# Antibody Fv swaps against a bacterial CsbD-like domain-containing protein

Target, a bacterial CsbD-like domain-containing protein: MNNETLKGEWNQLKGSVKQKWADLTDDDLTHIDGSRDKLVGRLQERSGRTKEEVEREVDDWRRENDY

Starting Fv, numbered sequentially along its heavy (H:) and light (L:) chains: VH: QVQLQESGPGLVKPSETLSLTCTVSGGSISSRVYDWGWIRQPPGKGLEWIGSIAHDGSTSYNPSLKSRVTISVDTSKNQFSLKMNSMTAADTAVYYCARIFSLYDPERGGPYNFKFTYWGQGTLVTVSS VL: QSALTQPPSVSGAPGQRVAISCTGSSANIGAGNKVHWYQQLPRTAPKLLIYGNNKRASGVPDRFSGSQSGTSASLVITGLQPEDEADYFCQSWDISLDAAVFGTGTKVTVL

Predicted structure:
């Protein structure tokens, strides 16, 4: 199942996402627009960490927010 | 599976400093998603949040205790620690470490979702001569 | 002088419904800050039970439910079981105290 839901909540969550992953820019947050896959991709680009490491953090963040 | 284990002395003399360490296993203390914190519970009583620390070393303390509390992190050992000065008998409690998930909203002046997702087993600290 | 007040105890027979109130203020629950609930079995650490007002933590049975209205929250246990005998604490953030605050705690007794 694709995870493109919840765009309406994205504006409320952007501040917290930026606090959790400080490497993201405002342009990044606009591009991501609530998409898990876009968030993962941008975090990989910004940090150079493995996809597995980034995906674990993003999935933990999503689980704690029940998305 | 993340696990948290408190360690430190069970007995502290009045006026001395409590020093506790929490060892995290099954997960990384460097995760950007979670903060790490301390809670205490006097015997037969309720729970009191002491403070927390984020992966970048930034701290948040209960203002009622802030003047005598320091929380620190050692990422190389996957540990975080509590120091509490000037202990008295009123500080006798079970001390828990915990993993914290928090969502902060600057417009509202603080976190609006702040929860303790996993807890250590707790360690009894008695303050007695 | 807890920011979140709970009844000291509630009791019920097996299979019955019990409810635990958590009374807060405009500085915590009434500010829209989420309410979480913890179960503390005898001689054990607290464990997250309900989070975000009404969501069950992993492994928590359907008979546990949470709700929030105004400045208060409620935990309901339907189909009460002997293993539900524990202390239950609500928790939220208080803007005035600038702190996480826990409720006064409720002992649930199964008769």
């Amino acid at each position: 199942m694709n995870n493109e839901t919840l765009k309406g909540e994205w504006n409320q969550l952007k501040g917290s996402v930026k606090q959790k992953w400080a490497d993201l820019t405002d342009d990044d947050l606009t591009h991501i627009d609530g998409s898990r896959d876009k968030l993962v991709g941008r975090l990989q680009e910004r940090s150079g960490r493995t996809k597995e490491e980034v995906e674990r953090e993003v999935d933990d963040w999503r689980r704690e927010n029940d998305y | 599976q993340v696990q948290l284990q408190e360690s430190g002395p069970g007995l502290v003399k009045p006026s001395e400093t409590l020093s506790l360490t929490c060892t995290v296993s099954g997960g990384s203390i460097s995760s950007r998603v979670y903060d790490w914190g301390w809670i205490r519970q006097p015997p037969g009583k309720g729970l009191e949040w002491i403070g927390s620390i984020a992966h970048d070393g930034s701290t948040s303390y209960n203002p009622s205790l802030k003047s005598r509390v320091t929380i620190s992190v050692d990422t190389s050992k996957n540990q975080f620690s509590l120091k509490m000065n000037s202990m008295t008998a009123a500080d006798t409690a079970v001390y828990y470490c915990a993993r914290i998930f928090s969502l902060y909203d600057p417009e509202r002046g603080g976190p609006y979702n702040f929860k303790f997702t996993y807890w250590g087993q707790g360690t009894l600290v008695t303050v007695s001569s | 002088q807890s920011a979140l007040t709970q009844p000291p105890s509630v009791s019920g027979a097996p299979g019955q419904r019990v409810a635990i109130s958590c009374t807060g203020s405009s500085a915590n629950i009434g500010a829209g800050n989420k309410v979480h609930w913890y179960q503390q079995l005898p001689r054990t650490a607290p464990k997250l039970l309900i989070y975000g007002n009404n969501k069950r933590a992993s492994g928590v049975p359907d008979r546990f439910s949470g709700s929030q209205s105004g400045t208060s929250a409620s935990l309901v246990i339907t189909g009460l079981q002997p293993e539900d005998e524990a202390d239950y604490f609500c928790q939220s953030w208080d803007i005035s105290l600038d702190a996480a605050v826990f409720g006064t705690g409720t002992k649930v007794t199964v008769l």

All structures and binding outcomes described here were predicted by computer, not measured.

## Step 1: H:V33K/H:Y34D/H:L103S/H:Y104Q

These four swaps were predicted to be severely damaging, so the start remained the working design. No reliable pose emerged, which left only the old contacts to reason from.

In CDR-H1, H:V33 had nestled against W21, E57, D60 and W61 (unprefixed residues are the target's), with a backbone hydrogen bond to K20. H:Y34 had lain against D60 and E64 and hydrogen-bonded to R63 and E64. In CDR-H3, H:L103 had rested on S16, while H:Y104 only grazed Q19. Losing nonpolar surface and putting aspartate beside two acids were both plausible causes.

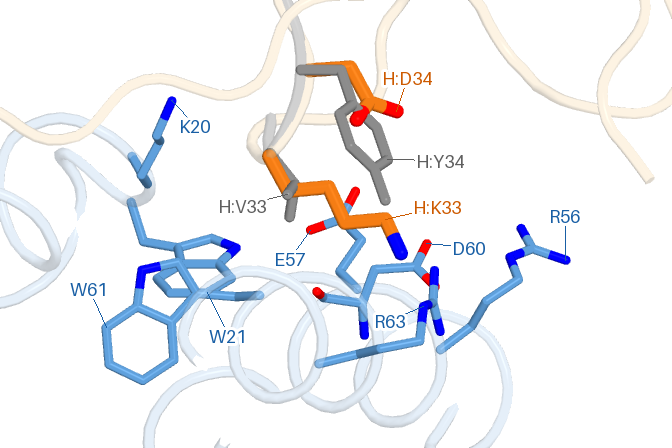
H:V33K and H:Y34D overlaid on the earlier pose, with old side chains gray, new ones orange, and target residues including W21, D60 and W61 blue. Only one of the repeated predictions is pictured each time, with dashes for its possible hydrogen bonds; the description keeps to bonds found in a majority of the models.

## Step 2: H:F101Y

Tyrosine at this CDR-H3 position was expected to give a far weaker binder and was dropped. The phenylalanine had sat against W61, E64 and N65, whereas the variant could not be placed with confidence. The only addition was a hydroxyl, suggesting that the site lacked either room or a hydrogen-bond partner for it.

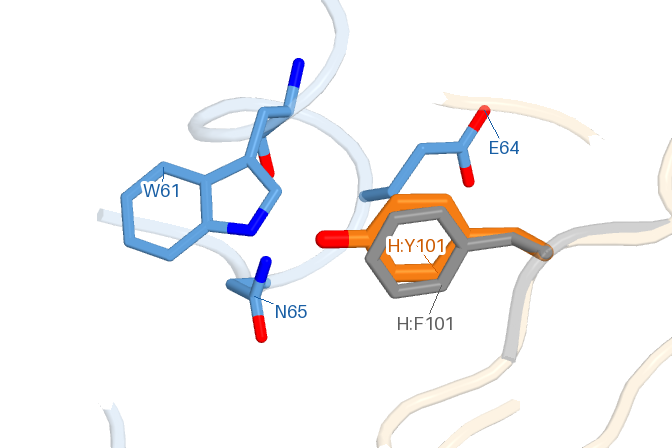
H:F101Y superimposed on the earlier pose beside W61, E64 and N65.

## Step 3: H:S60N/H:Y104K/H:G110S/H:K115R

This combination was predicted to be advantageous and became the working design. In CDR-H3, H:K104 made a backbone hydrogen bond to Q19, which the tyrosine had only brushed. H:R115 kept the lysine's salt bridge to E64 and its hydrogen bond to that residue's backbone, though not its packing. Arginine's guanidinium group is generally well suited to pairing with a carboxylate.

Positions H:60 in CDR-H2 and H:110 in CDR-H3 had no consistent target contact before or after. With four swaps made together, none could be credited individually.

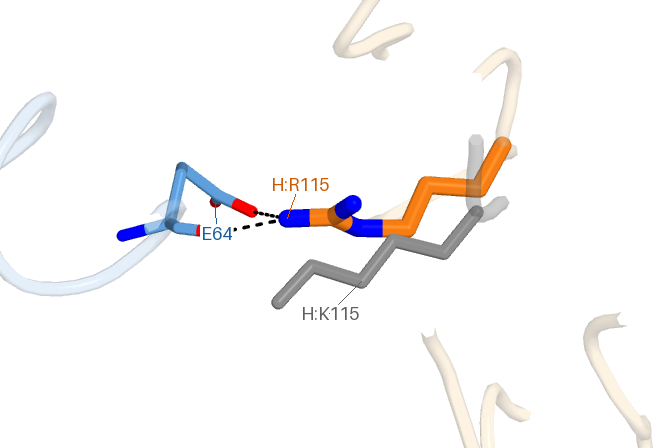
H:K115R shown with the target's E64.

## Step 4: H:S31D/H:V33L/H:S102G/L:Y51L

The variant was far inferior by the score, had no dependable pose and was discarded. H:S31 had been at the edge of E57, where aspartate might be repelled, and leucine may have crowded the valine's site by W21 and W61. H:S102 had hydrogen-bonded to K20 through its backbone, a bond glycine could retain but with a floppier loop. The framework residue L:Y51 had only skimmed R63, E64 and D66.

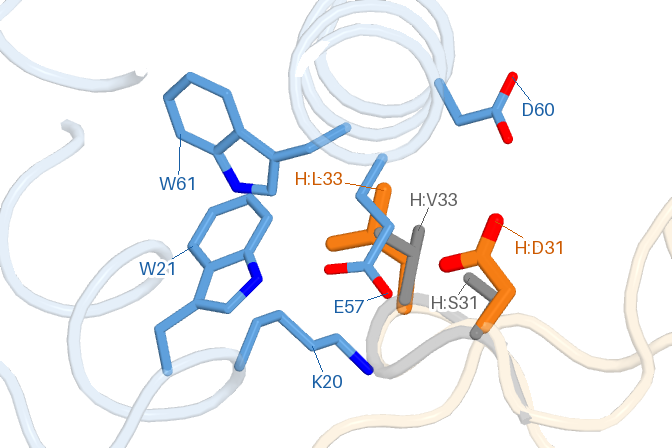
H:V33L and H:S31D mapped onto the earlier pose near K20, W21, E57 and W61.

## Step 5: H:R32L/H:Y34N/H:S102N/H:T117N

Heavy damage was predicted for this set, and the working design stayed as it was. In CDR-H1, H:R32 had leaned on W21 and E57 and made a backbone hydrogen bond to E57, although its charge sat close to R49. Leucine removed that charge, but the variant had no credible pose in which to see any benefit.

Asparagine at H:34 probably could not replace the ring's broad contact with D60 and E64. The other swaps altered the residue bonded to K20 and H:T117, a CDR-H3 residue on the fringe of E64.

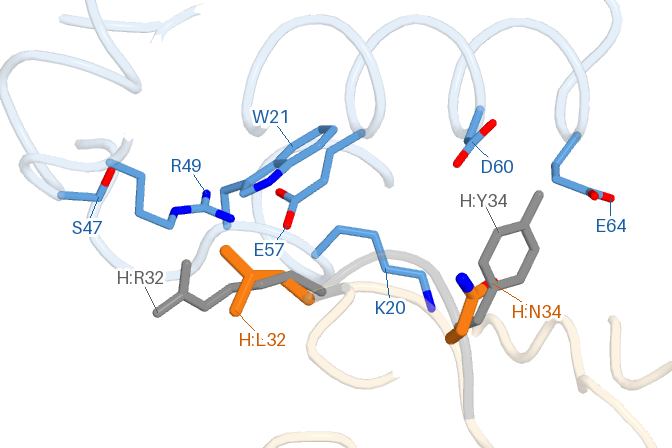
H:R32L and H:Y34N placed on the earlier pose with W21, R49, E57, D60 and E64.

## Step 6: H:F101Y

Repeated in the updated working design, this swap was again expected to weaken binding greatly and was rejected. The phenylalanine now lay against K20 and E64, and the tyrosine version once more lacked a trustworthy pose. The same result in two backgrounds strengthened the inference that the hydroxyl did not fit.

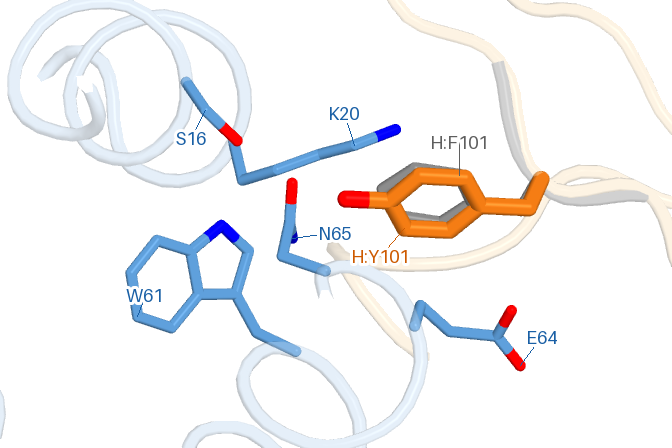
H:F101Y overlaid on the earlier pose among K20, W61, E64 and N65.

## Step 7: H:K104Y/H:R115Y/H:T117S/L:A99R

By the score, this variant was greatly inferior, and it was set aside without a convincing pose. Tyrosine could not reproduce the salt bridge from H:R115 to E64, and reverting H:K104 put its backbone bond to Q19 at risk. H:T117 had been marginal, and L:A99 in CDR-L3 had no regular contact. The lost charge pair was a reasonable suspect, though it was not tested alone.

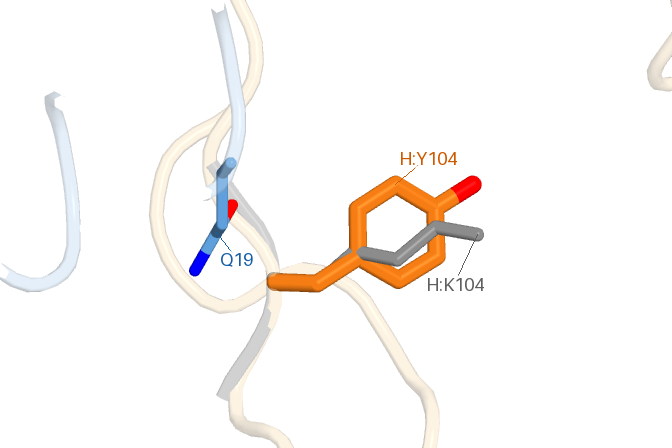
H:K104Y superimposed on the earlier pose next to Q19.

## Step 8: H:R32D/H:Y34R/H:F101H/H:T117Y

A much weaker binder was expected from these swaps, and none was kept. On paper, aspartate at H:32 could have paired with R49, and arginine at H:34 with D60 or E64, but the complex was too uncertain to show either. The set also removed the H:Y34 ring, made the ring against K20 and E64 smaller and more polar, and added bulk at H:117. Matching charges apparently could not compensate.

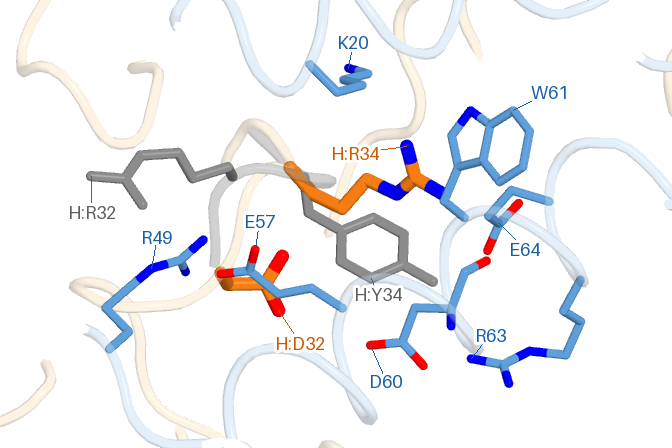
H:Y34R and H:R32D laid over the earlier pose near R49, E57, D60 and E64.

## Step 9: H:Y34K/H:R99N/H:F101W/H:L103T

This group was predicted to be highly damaging and was not carried forward. H:R99 in CDR-H3 had formed a salt bridge with E64 while sitting near the like-charged R63, and asparagine gave up both the attraction and the repulsion. Lysine removed the H:34 ring, tryptophan enlarged the H:101 ring, and threonine shortened the side chain resting on S16. Without a reliable pose, these effects could not be separated.

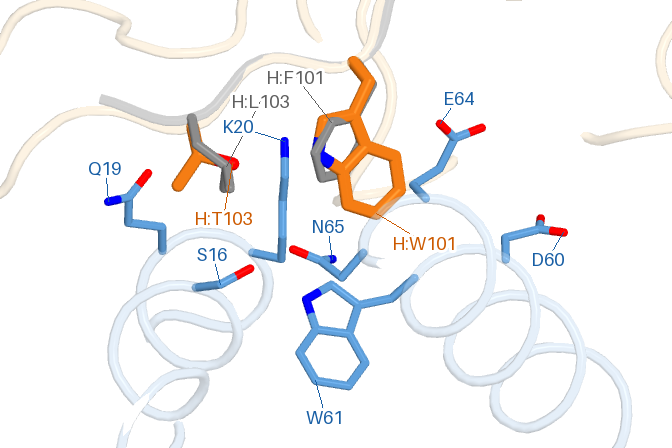
H:L103T and H:F101W set on the earlier pose with S16, K20, W61 and E64.

## Step 10: H:V33Y

This single swap made the design far inferior by the score, so valine stayed. Its compact, branched side chain had fitted among W21, E57, D60 and W61 while its backbone bonded to K20. Tyrosine gave no well-defined complex. Aromatic rings often pack well on tryptophan, but this space was probably too small for one.

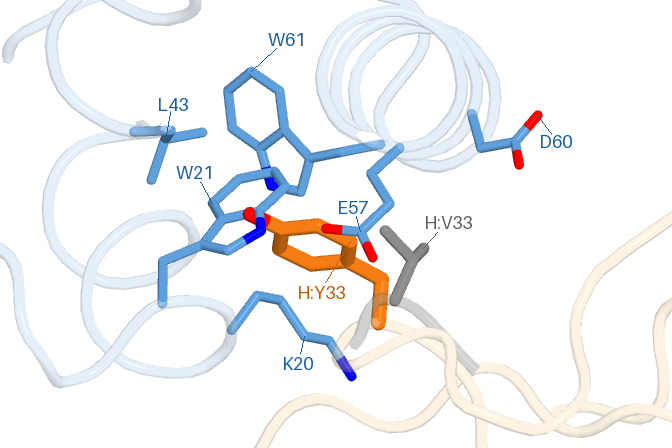
H:V33Y overlaid on the earlier pose amid K20, W21, E57, D60 and W61.

## Step 11: H:F101K

Lysine here was expected to make a far weaker binder and was not adopted. It might have reached E64, but it also brought positive charge toward K20, and no believable pose resulted. The phenylalanine had packed against both residues, presumably along their hydrocarbon portions. Charged neighbors did not necessarily call for a charged partner.

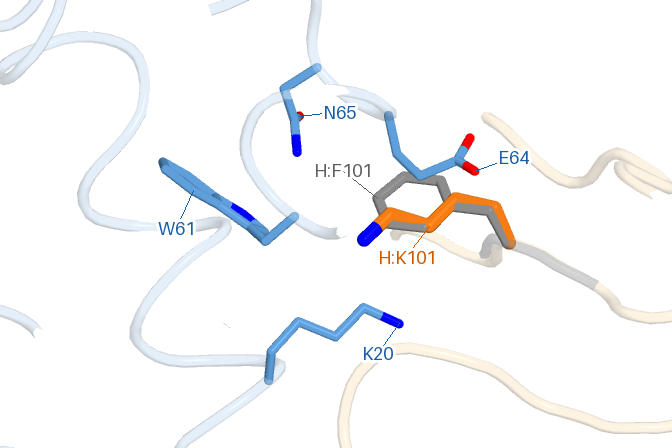
H:F101K mapped onto the earlier pose beside K20, W61, E64 and N65.

## Step 12: H:R32Y

Tyrosine at H:32 was predicted to be advantageous and joined the working design. The arginine had packed against W21 and E57, with its charge near R49. The tyrosine lay against K20, W21, S47 and R49 and preserved the backbone hydrogen bond to E57.

Its neighbors gained hydrogen bonds too, from the backbone of H:S30 to R49 and from H:S31 to E57. A neutral ring probably relieved the repulsion and offered a flat face to the tryptophan and the long basic side chains, letting CDR-H1 settle against the target.

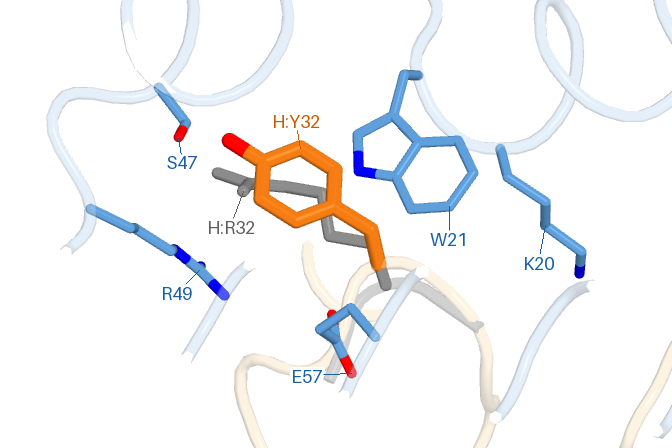
H:R32Y with K20, W21, S47, R49 and E57.

## Step 13: H:K104Y

Restoring tyrosine alone was inferior by the score, so lysine was retained. Both residues made the backbone hydrogen bond to Q19, and tyrosine even added packing against it, so the contacts did not explain the loss. The result supported lysine at this position and hinted that it had contributed to the gain in step 3.

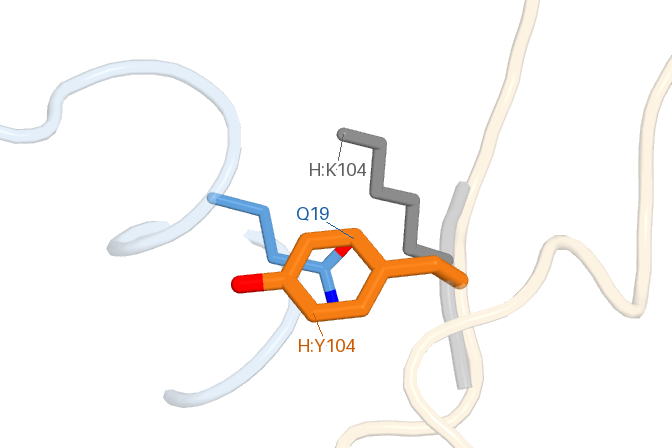
H:K104Y beside the target's Q19.

## Step 14: H:V33I/H:R115N/H:T117P/L:G52E

These swaps were predicted to do severe damage, yielded no dependable pose and were discarded. Isoleucine added just one carbon in the valine's site by W21 and W61, while asparagine abolished the H:115 salt bridge to E64. Proline could have distorted the base of CDR-H3, and L:G52 in CDR-L2 had made no lasting contact. Isoleucine therefore could not be judged on its own.

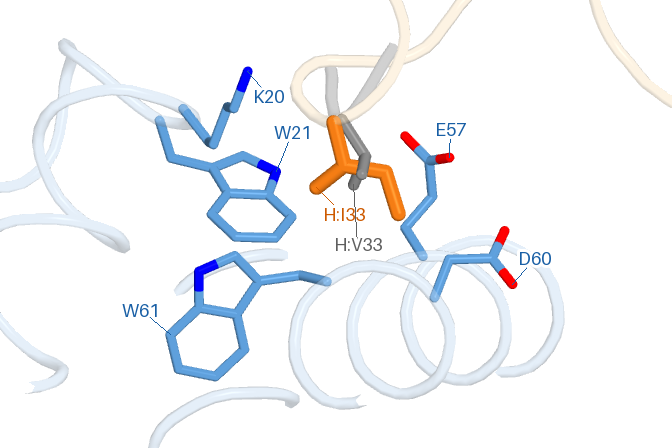
H:V33I superimposed on the earlier pose among K20, W21, E57, D60 and W61.

## Step 15: H:V33E

With glutamate at H:33, the design was expected to bind much more weakly, and valine was kept. The variant had no credible placement. A longer, charged side chain likely suited neither the two tryptophans that valine had touched nor the acidic E57 and D60, whatever attraction K20 offered.

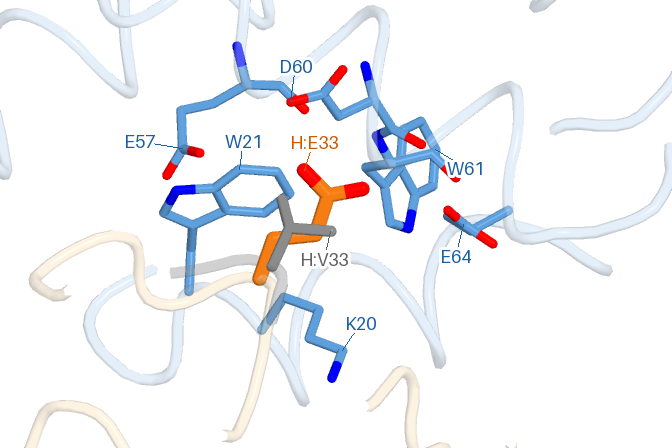
H:V33E placed on the earlier pose near K20, W21, E57, D60 and W61.

## Step 16: H:F101T

Threonine was far inferior to phenylalanine by the score and was rejected. The pose was unreliable, but such a short, polar side chain probably could not cover K20 and E64 as the ring had. Together with the tyrosine and lysine results, this pointed to a need for a nonpolar ring of closely matched size.

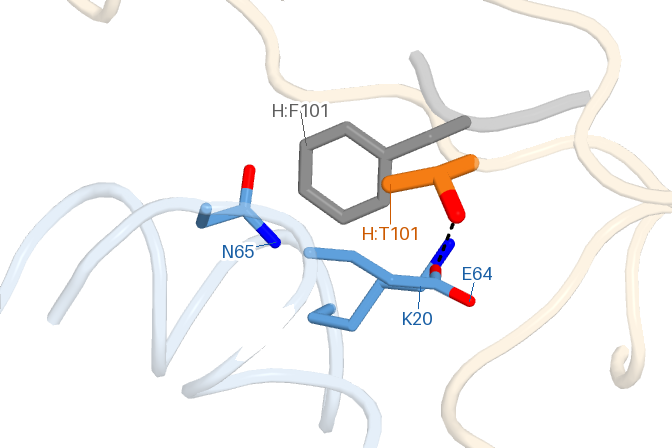
H:F101T shown with K20, E64 and N65.

## Step 17: H:Y32R/H:V33F/H:K104Y/H:T117D

This set was predicted to be very damaging, gave no trustworthy pose and left the working design unchanged. It traded the H:Y32 ring on K20, W21, S47 and R49 for arginine and reverted the lysine at Q19, both to residues already found less favorable. Phenylalanine probably overfilled the H:33 site, and aspartate at H:117 put an acid near E64.

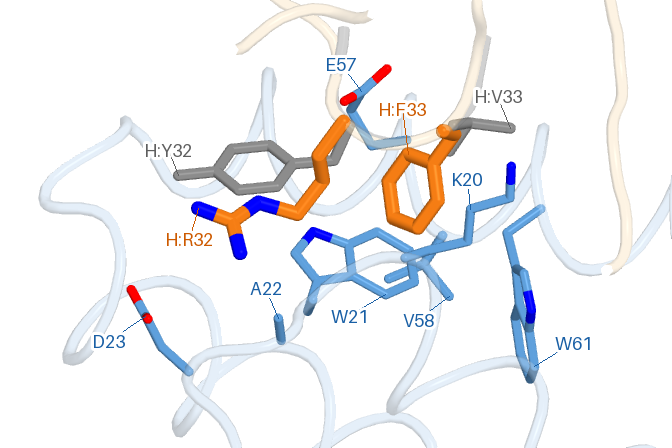
H:V33F and H:Y32R overlaid on the earlier pose with K20, W21, E57 and W61.

## What the predictions favored against this target

The best design carried H:R32Y/H:S60N/H:Y104K/H:G110S/H:K115R, from steps 3 and 12. It was far superior to the start by the score, although its predicted interface was only moderately confident.

Final Fv: VH: QVQLQESGPGLVKPSETLSLTCTVSGGSISSYVYDWGWIRQPPGKGLEWIGSIAHDGSTNYNPSLKSRVTISVDTSKNQFSLKMNSMTAADTAVYYCARIFSLKDPERGSPYNFRFTYWGQGTLVTVSS VL: QSALTQPPSVSGAPGQRVAISCTGSSANIGAGNKVHWYQQLPRTAPKLLIYGNNKRASGVPDRFSGSQSGTSASLVITGLQPEDEADYFCQSWDISLDAAVFGTGTKVTVL

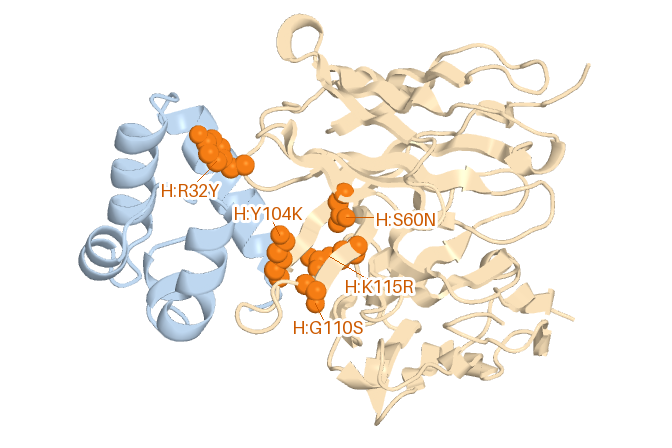
The whole final complex, with the target pale blue, the binder pale orange and the side chains that differ from the start as orange spheres.

The heavy chain carried nearly all of the modelled interface, with the light chain adding only L:K55 against D66. In CDR-H1, the predictions favored a neutral aromatic at H:32, facing K20, W21, S47 and R49, and a compact nonpolar valine at H:33, against W21 and W61. H:S30 and H:S31 added hydrogen bonds to R49 and E57. Tyrosine at H:34 supplied packing on D60 and E64 and a hydrogen bond to E64, though it was never swapped alone.

In CDR-H3, the predictions favored phenylalanine at H:101 and lysine over tyrosine at H:104. H:S102 and H:K104 held K20 and Q19 through backbone hydrogen bonds, and H:L103 rested on S16. Positive charges at H:99 and H:115 paired with E64, and every variant that removed one fared badly, always alongside other swaps.

The clearest things to avoid were bulk or charge at H:33, polar replacements at H:101, even one added hydroxyl, and a positive charge at H:32 beside R49. Although the target's surface was rich in charges, the predictions favored closely fitted nonpolar and aromatic side chains at the center, with the salt bridges focused on E64.